The target is a DUF6984 domain-containing protein from unclassified Bacteroidota.

Target sequence: MRKLYQKEKLLINCILEGKSHEYDIENLYVSEMNDGGMGSLYFIMEDKDEHYRKMGRMIVEKQFLDTDNVPILVSLNVDEDGYLFELDIWRADFGIILEYPTC

Starting nanobody, numbered sequentially along the chain: QVKLEESGGGLVQAGGSLRLSCAASGRTEDINSMGWFRQTPGKERELVAAISVKSGLQHYADSVKGRFTISRDNAKSTVYLQMNSLKPEDTAVYYCAARPFARGKDYWGPGTQVTVSS

Computed backbone of the complex, before any changes:
Amino acid sequence: MRKLYQKEKLLINCILEGKSHEYDIENLYVSEMNDGGMGSLYFIMEDKDEHYRKMGRMIVEKQFLDTDNVPILVSLNVDEDGYLFELDIWRADFGIILEYPTC
Amino acid sequence: QVKLEESGGGLVQAGGSLRLSCAASGRTEDINSMGWFRQTPGKERELVAAISVKSGLQHYADSVKGRFTISRDNAKSTVYLQMNSLKPEDTAVYYCAARPFARGKDYWGPGTQVTVSS
Repeated sequence: MRKLYQKEKLLINCILEGKSHEYDIENLYVSEMNDGGMGSLYFIMEDKDEHYRKMGRMIVEKQFLDTDNVPILVSLNVDEDGYLFELDIWRADFGIILEYPTC
Repeated sequence: QVKLEESGGGLVQAGGSLRLSCAASGRTEDINSMGWFRQTPGKERELVAAISVKSGLQHYADSVKGRFTISRDNAKSTVYLQMNSLKPEDTAVYYCAARPFARGKDYWGPGTQVTVSS
């Protein structure tokens, strides 16, 4: 469990296009997902059991290109109650991200 | 808990076609993306094609681009790989994979053999 790194905050701010204050990202805690080096994050809720939190909806998605022109999809997902759930970073060949996405 | 099962493999002549299916069962609502991989003896598993469940974005390895098409059945948790203009170099075990939401570990099927004779 940790706070967001600066690069992660920048990415979230970029894809939310100025709406990041609605989600209080400076105070969020995350855990790193073992996703094969793509850098996806799970947003921790102290008062919720992770086994009972479920994907609700994707609120934003932005496509980037890695340095070798493989697509990277970055999406921000909320749970069924509308709270931040996952920052999903998916390199379309399931491979390791070569360069962290930036705007 | 997602289980993947491939079908449609077999023996085909060069220049022919095959259609692979990957049926997902269990908590399929947790699936974020799916893909097809292949492996030949003595080599590492390589991507063939992938699709995002939410966006529909598709990606192909250069070696299959223009010959293979990945698609998904909207009514079922099933992904297909249409393989056209097959070459002997396409001979491999083909694996289906699924990446879940909020999990770091992919699910894999047992694989299906595709053999392309010259």

All structures and binding effects described here are computed predictions that only experiments could confirm.

## Variant 1: L57Y + R99Y

What L57Y + R99Y did to predicted binding was weaken it greatly, so the starting design remained the running best. In the binder's CDR3, R99 had formed salt bridges with target D35 and D88, hydrogen-bonded to S40 and the I89 backbone, and rested against W90 and F94. Tyrosine reached the target's D35 backbone and touched M38 and F94, but without a positive charge it could not replace the salt bridges. In CDR2, Y57 kept leucine's target partners, Q63, P71 and L73. The lost arginine network is the likelier cause, although neither change was tested alone.

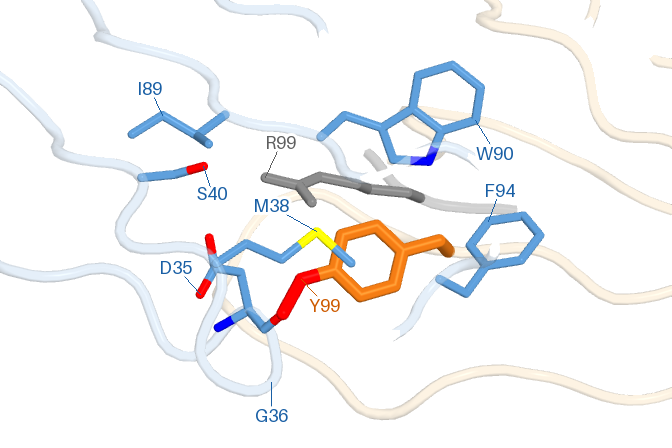
R99Y near target D35, M38, S40, I89, W90 and F94, with the old side chain in gray, the new one in orange and target residues in blue. Dashes in these pictures mark polar contacts in a single prediction; a bond that most other predictions lack is treated as absent in the text.

## Variant 2: A50W

On this target, A50W was a large predicted impairment and was dropped. Both alanine and tryptophan at this CDR2 position lay against target W90 and F94. With the larger residue, however, binder S33 lost its hydrogen bond to target W90, and binder L57 lost touch with target P71. The bulky ring probably disturbed a fit that had room for only a small side chain.

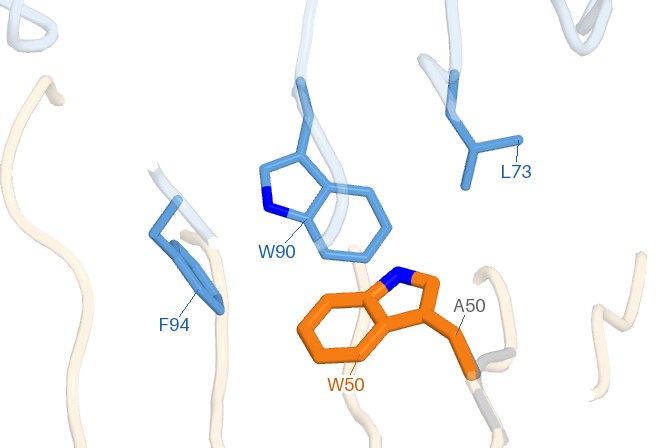
A50W beside target L73, W90 and F94, with the old binder superimposed on the new pose.

## Variant 3: S33D

S33D was flagged as probably indistinguishable from the running best in predicted binding, and was not kept. S33, in CDR1, had both touched and hydrogen-bonded to target W90. Aspartate preserved the touch, gave up the bond and brought a negative charge near target D88. That this carried no clear cost suggests the serine's hydrogen bond was dispensable.

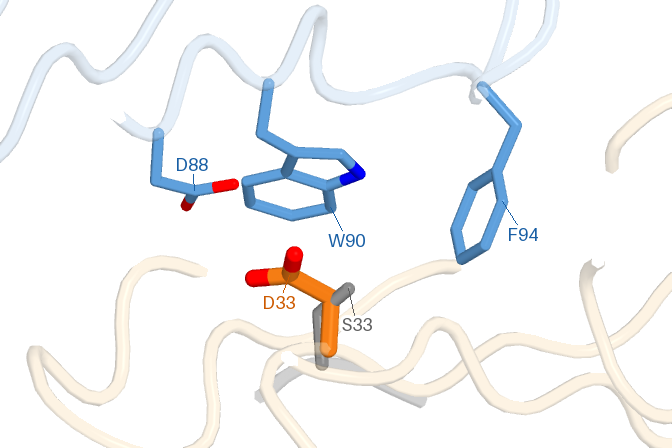
S33D with target D88, W90 and F94.

## Variant 4: I51P

I51P was predicted to be a severe setback and was discarded. I51, in CDR2, had only grazed target W90, and the proline variant could not be placed reliably on the target, so its contacts cannot explain the result. Proline restricts the backbone and removes an amide hydrogen, which may have distorted the strand carrying binder A50 and S52.

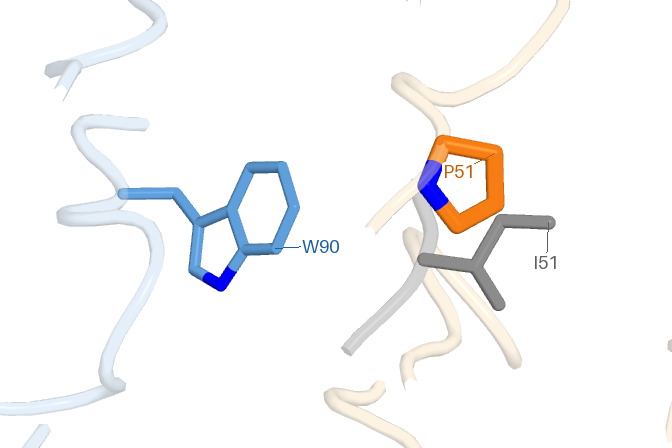
I51P shown with target W90.

## Variant 5: N32D

The computed effect of N32D was to weaken binding, so asparagine stayed. This CDR1 residue had hydrogen-bonded to target D88. Aspartate has nearly the same shape, but it replaced a hydrogen-bond donor with a negative charge facing another carboxylate, a plausible reason for the loss. CDR3 contacts also shifted, with binder R103 taking over from A102 against target F85.

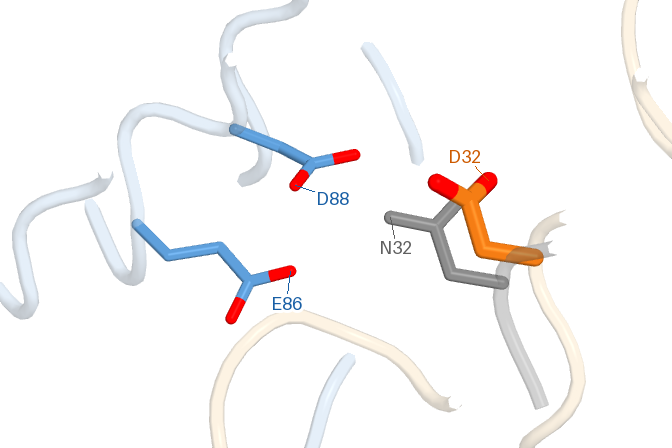
N32D near target E86 and D88.

## Variant 6: A102V

Modelled on the target, A102V was an impairment and was set aside. A102, in CDR3, had sat against target F85 while its backbone hydrogen-bonded to target E86. Valine kept both interactions and also reached target Y42, so the contacts alone do not account for the decline. Its branched side chain may have fitted awkwardly: an added contact is not necessarily a favorable one.

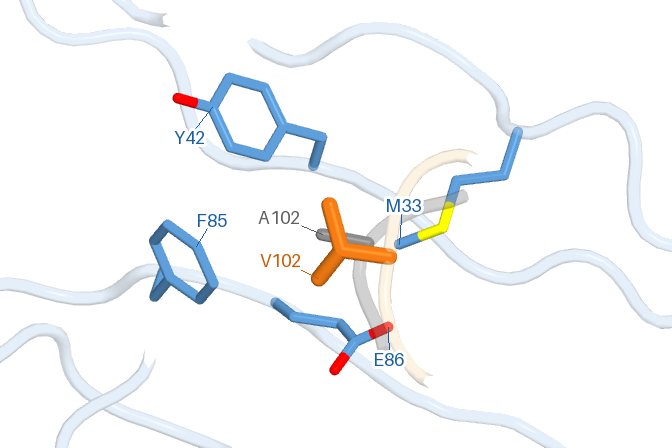
A102V among target M33, Y42, F85 and E86.

## Variant 7: S33L + I51V

The prediction flagged S33L + I51V as far looser than the running best, and neither change was kept. Leucine at CDR1 position 33 lost the hydrogen bond to target W90 but lay against both W90 and F94, while V51 in CDR2 made no lasting contact. Binder A50 came away from target W90, and binder A102 from target F85, although binder N32 gained contact with W90. The pair may have altered how the loops were seated, but the blame cannot be assigned to either change.

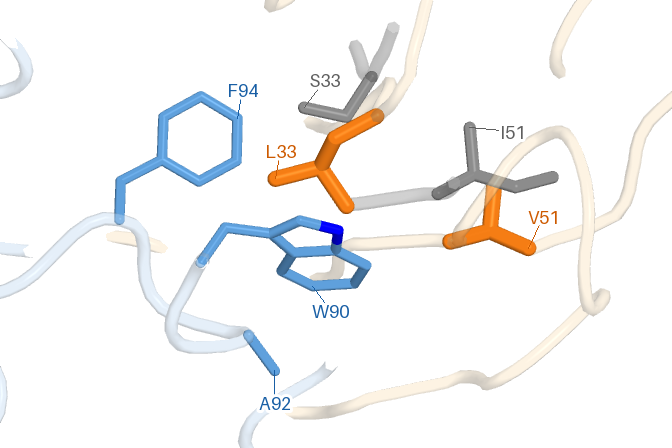
S33L + I51V with target W90, A92 and F94.

## Variant 8: N32D + S52N

N32D + S52N was likely a setback for modelled binding, leaving the running best unchanged. In CDR1, D32 again traded a hydrogen bond with target D88 for an encounter between like charges. In CDR2, N52 retained serine's contact with target W90 and added L73. Since N32D had already fared worse alone, it could explain this result, and the effect of S52N itself remained unknown.

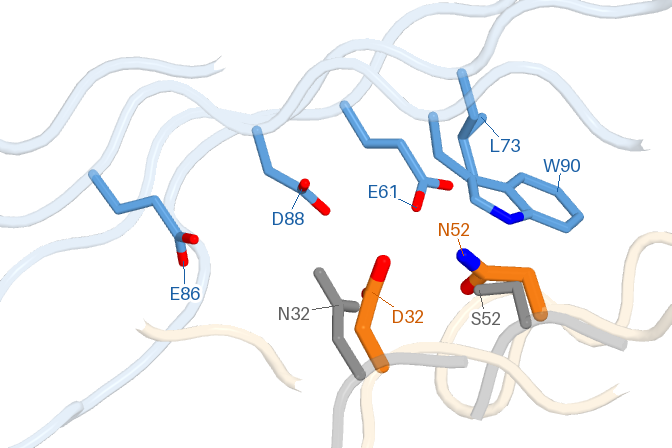
N32D + S52N with target E61, L73, E86, D88 and W90.

## Variant 9: F101Y

What F101Y did to predicted binding was strengthen it, and this variant became the running best. The CDR3 ring lay against target M55 both before and after, a pairing that suits methionine's flexible, polarizable side chain. No new contact explained the gain. The added hydroxyl may have suited the partly polar surroundings, but no hydrogen bond was identified for it.

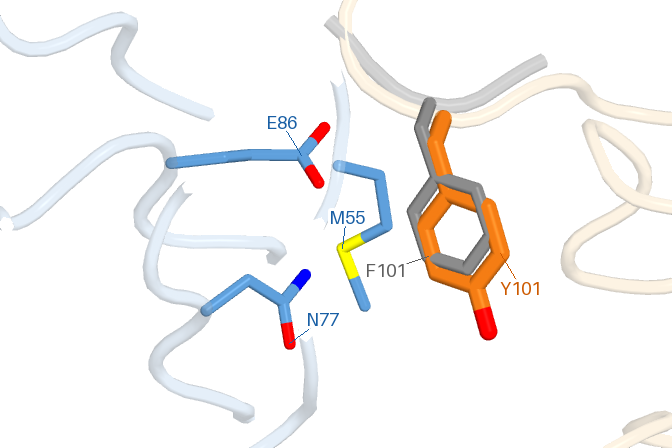
F101Y beside target M55, N77 and E86.

## Variant 10: A102S

At this interface, A102S was a predicted impairment relative to the F101Y design and was not adopted. Alanine had nestled against target F85 and made a backbone hydrogen bond to E86, whereas serine only brushed those residues. Together with the valine result, this suggests that the CDR3 site favors a side chain that is both small and nonpolar.

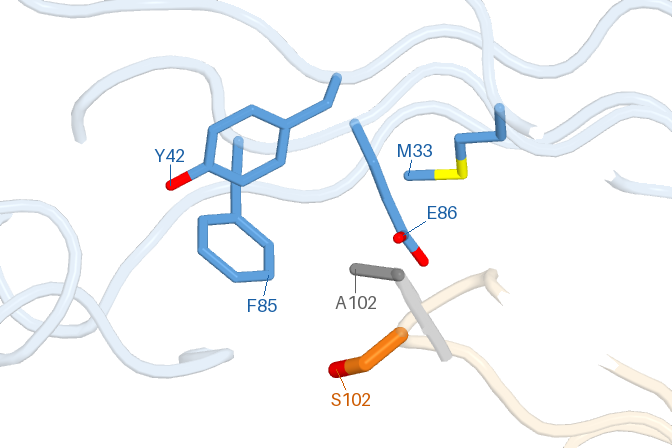
A102S among target M33, Y42, F85 and E86.

## Variant 11: K54S

K54S was flagged as probably tighter than the running best in the model, and was carried forward alongside F101Y. The binder's CDR2 lysine had only skimmed target M58. Serine settled against M58 and formed a hydrogen bond with target E61. Lysine might seem the natural partner for a glutamate, but it had made no salt bridge there, and the short hydroxyl side chain was apparently better placed.

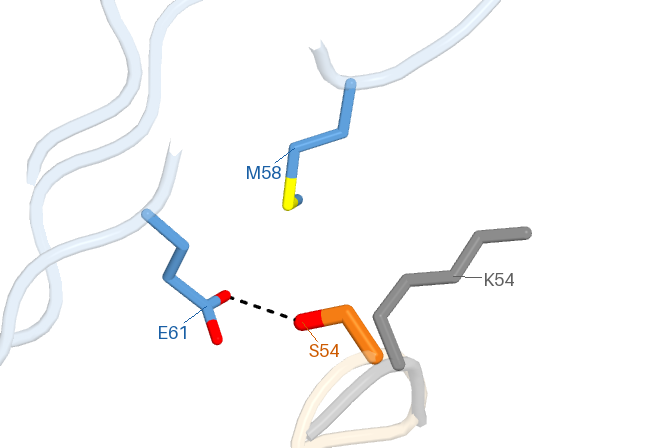
K54S with target M58 and E61.

## Variant 12: H59N

H59N was a likely setback in computed affinity, so histidine was retained. Its ring, in CDR2, had spanned target V70, P71 and A92. Asparagine stayed against A92 and gained a hydrogen bond to its backbone, but let go of V70 and P71. Covering this nonpolar patch seems to have been worth more than the new bond.

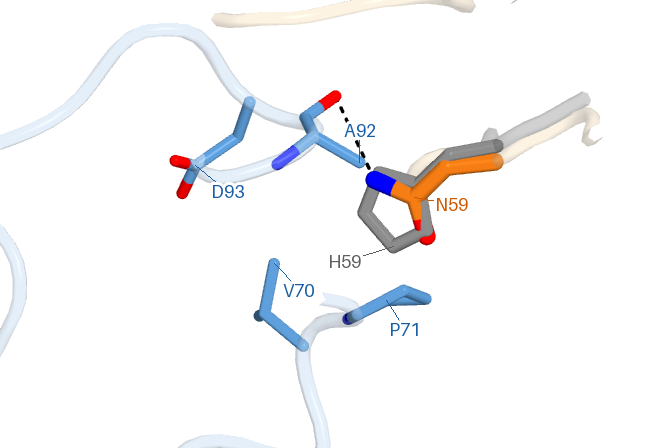
H59N near target V70, P71, A92 and D93.

## Variant 13: S33Y + G104H

The net effect of S33Y + G104H was to leave predicted binding about as it was, and the pair was not kept. Y33, in CDR1, hydrogen-bonded to target D88 instead of W90 and lay against D88, W90 and F94. In CDR3, G104 had grazed target N34, and histidine made only glancing contact with target M33, N34 and E50.

Meanwhile, binder R99 lost its salt bridge to target D35 and its hydrogen bond to S40, gaining a bond to the D35 backbone, and binder S52 left target W90. Gains and losses may have roughly cancelled.

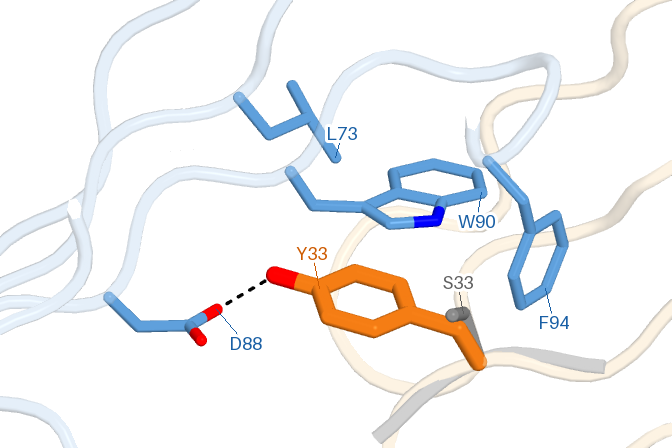
S33Y with target L73, D88, W90 and F94.

## Variant 14: S33A

Against the target, S33A was a predicted wash, and serine stayed in the running best. Alanine still touched target W90 but could not hydrogen-bond to it. As with S33D, removing that bond made little difference, which supports the view that this CDR1 position did not depend on its hydroxyl.

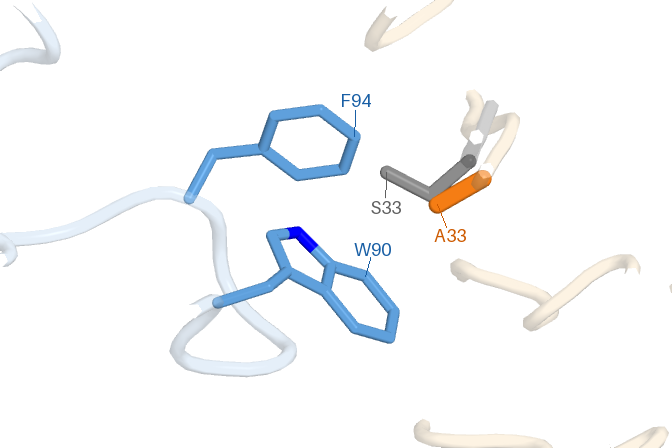
S33A beside target W90 and F94.

## Variant 15: S54I

The model flagged S54I as probably looser than the running best, and it was dropped. Isoleucine maintained the CDR2 contact with target M58 but lost the hydrogen bond to target E61. Both lysine and isoleucine lacked that bond and fared worse than serine, so here the hydroxyl appeared to matter, though serine's small size may also have helped.

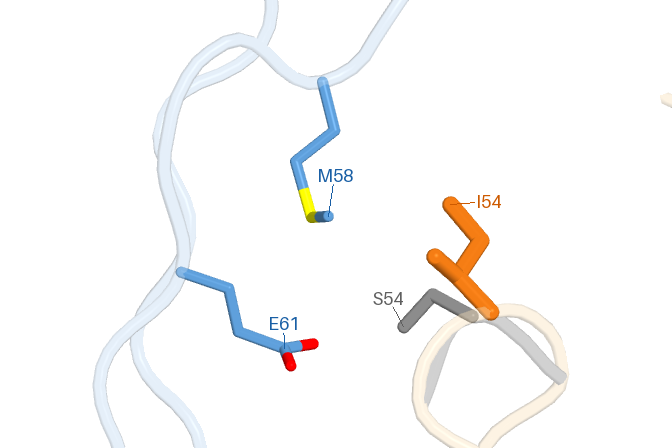
S54I with target M58 and E61.

## Variant 16: P100L + D106T

P100L + D106T was likely an improvement in predicted binding, and both CDR3 changes joined the running best. D106 had been at the edge of contact with target F94, whereas threonine rested against the ring, plausibly because an uncharged side chain with a methyl group suits an aromatic surface. Neither proline nor leucine at position 100 touched the target consistently, but removing proline could have changed the loop's shape or flexibility. The credit therefore belongs to the pair.

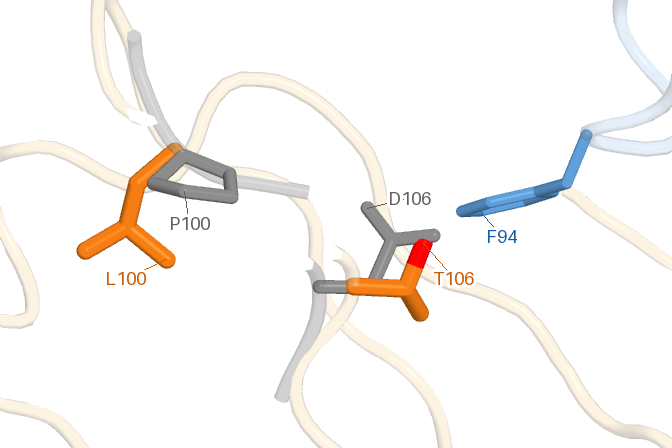
P100L + D106T shown with target F94.

## Variant 17: S54D + L57I

What S54D + L57I did to modelled binding was weaken it, so neither CDR2 change was kept. D54 lost the hydrogen bond to target E61 and scarcely reached M58, while I57 held target L73 but lost P71. Farther away, hydrogen bonds disappeared between binder S33 and target W90, and between binder R99 and target S40 and the I89 backbone. An acid near E61 or the altered branching at position 57 could have shifted the binder, but the two effects were not separated.

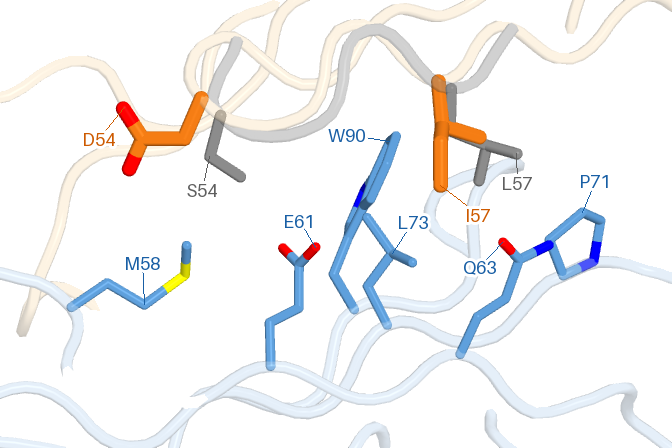
S54D + L57I with target M58, E61, Q63, P71, L73 and W90.

## The overall best design

The best design came from variant 16 and carried K54S + P100L + F101Y + D106T. It was predicted to bind far better than the starting nanobody, and its interface was modelled with confidence.

Final sequence: QVKLEESGGGLVQAGGSLRLSCAASGRTEDINSMGWFRQTPGKERELVAAISVSSGLQHYADSVKGRFTISRDNAKSTVYLQMNSLKPEDTAVYYCAARLYARGKTYWGPGTQVTVSS

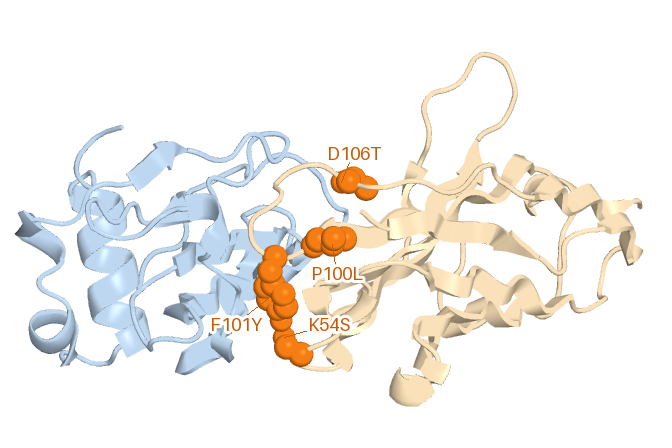
The whole final complex, with the target in pale blue, the binder in pale orange and the side chains that differ from the start as orange spheres.

## What this target wants from a binder

The predictions favor a binder that meets the target's acidic residues with a positive charge or well-placed hydrogen-bond donors. That means arginine at binder position 99 for target D35 and D88, asparagine at 32 for target D88, and serine at 54 for target E61.

Around target W90 and F94, they favor a close fit, supplied by binder A50 and S52, framework F37 and T106, the last tested only together with L100. Binder position 33 was more forgiving, accepting alanine or aspartate without clear gain or loss. Elsewhere, the preferred residues were tyrosine at 101, which lay against target M55, M58 and N77 in the final model, and alanine at 102 against target F85. Binder L57 and H59 together covered the nonpolar patch of target V70, P71, L73 and A92.

The predictions argue against an acid at binder position 32, a bulky ring at 50, proline at 51, isoleucine at 54, asparagine at 59, and either a branched or a polar replacement for alanine at 102. The paired changes also counsel caution in replacing I51, L57 or R99. Several variants gained a contact and still fared worse in predicted binding, so any new interaction should be weighed against those it might displace.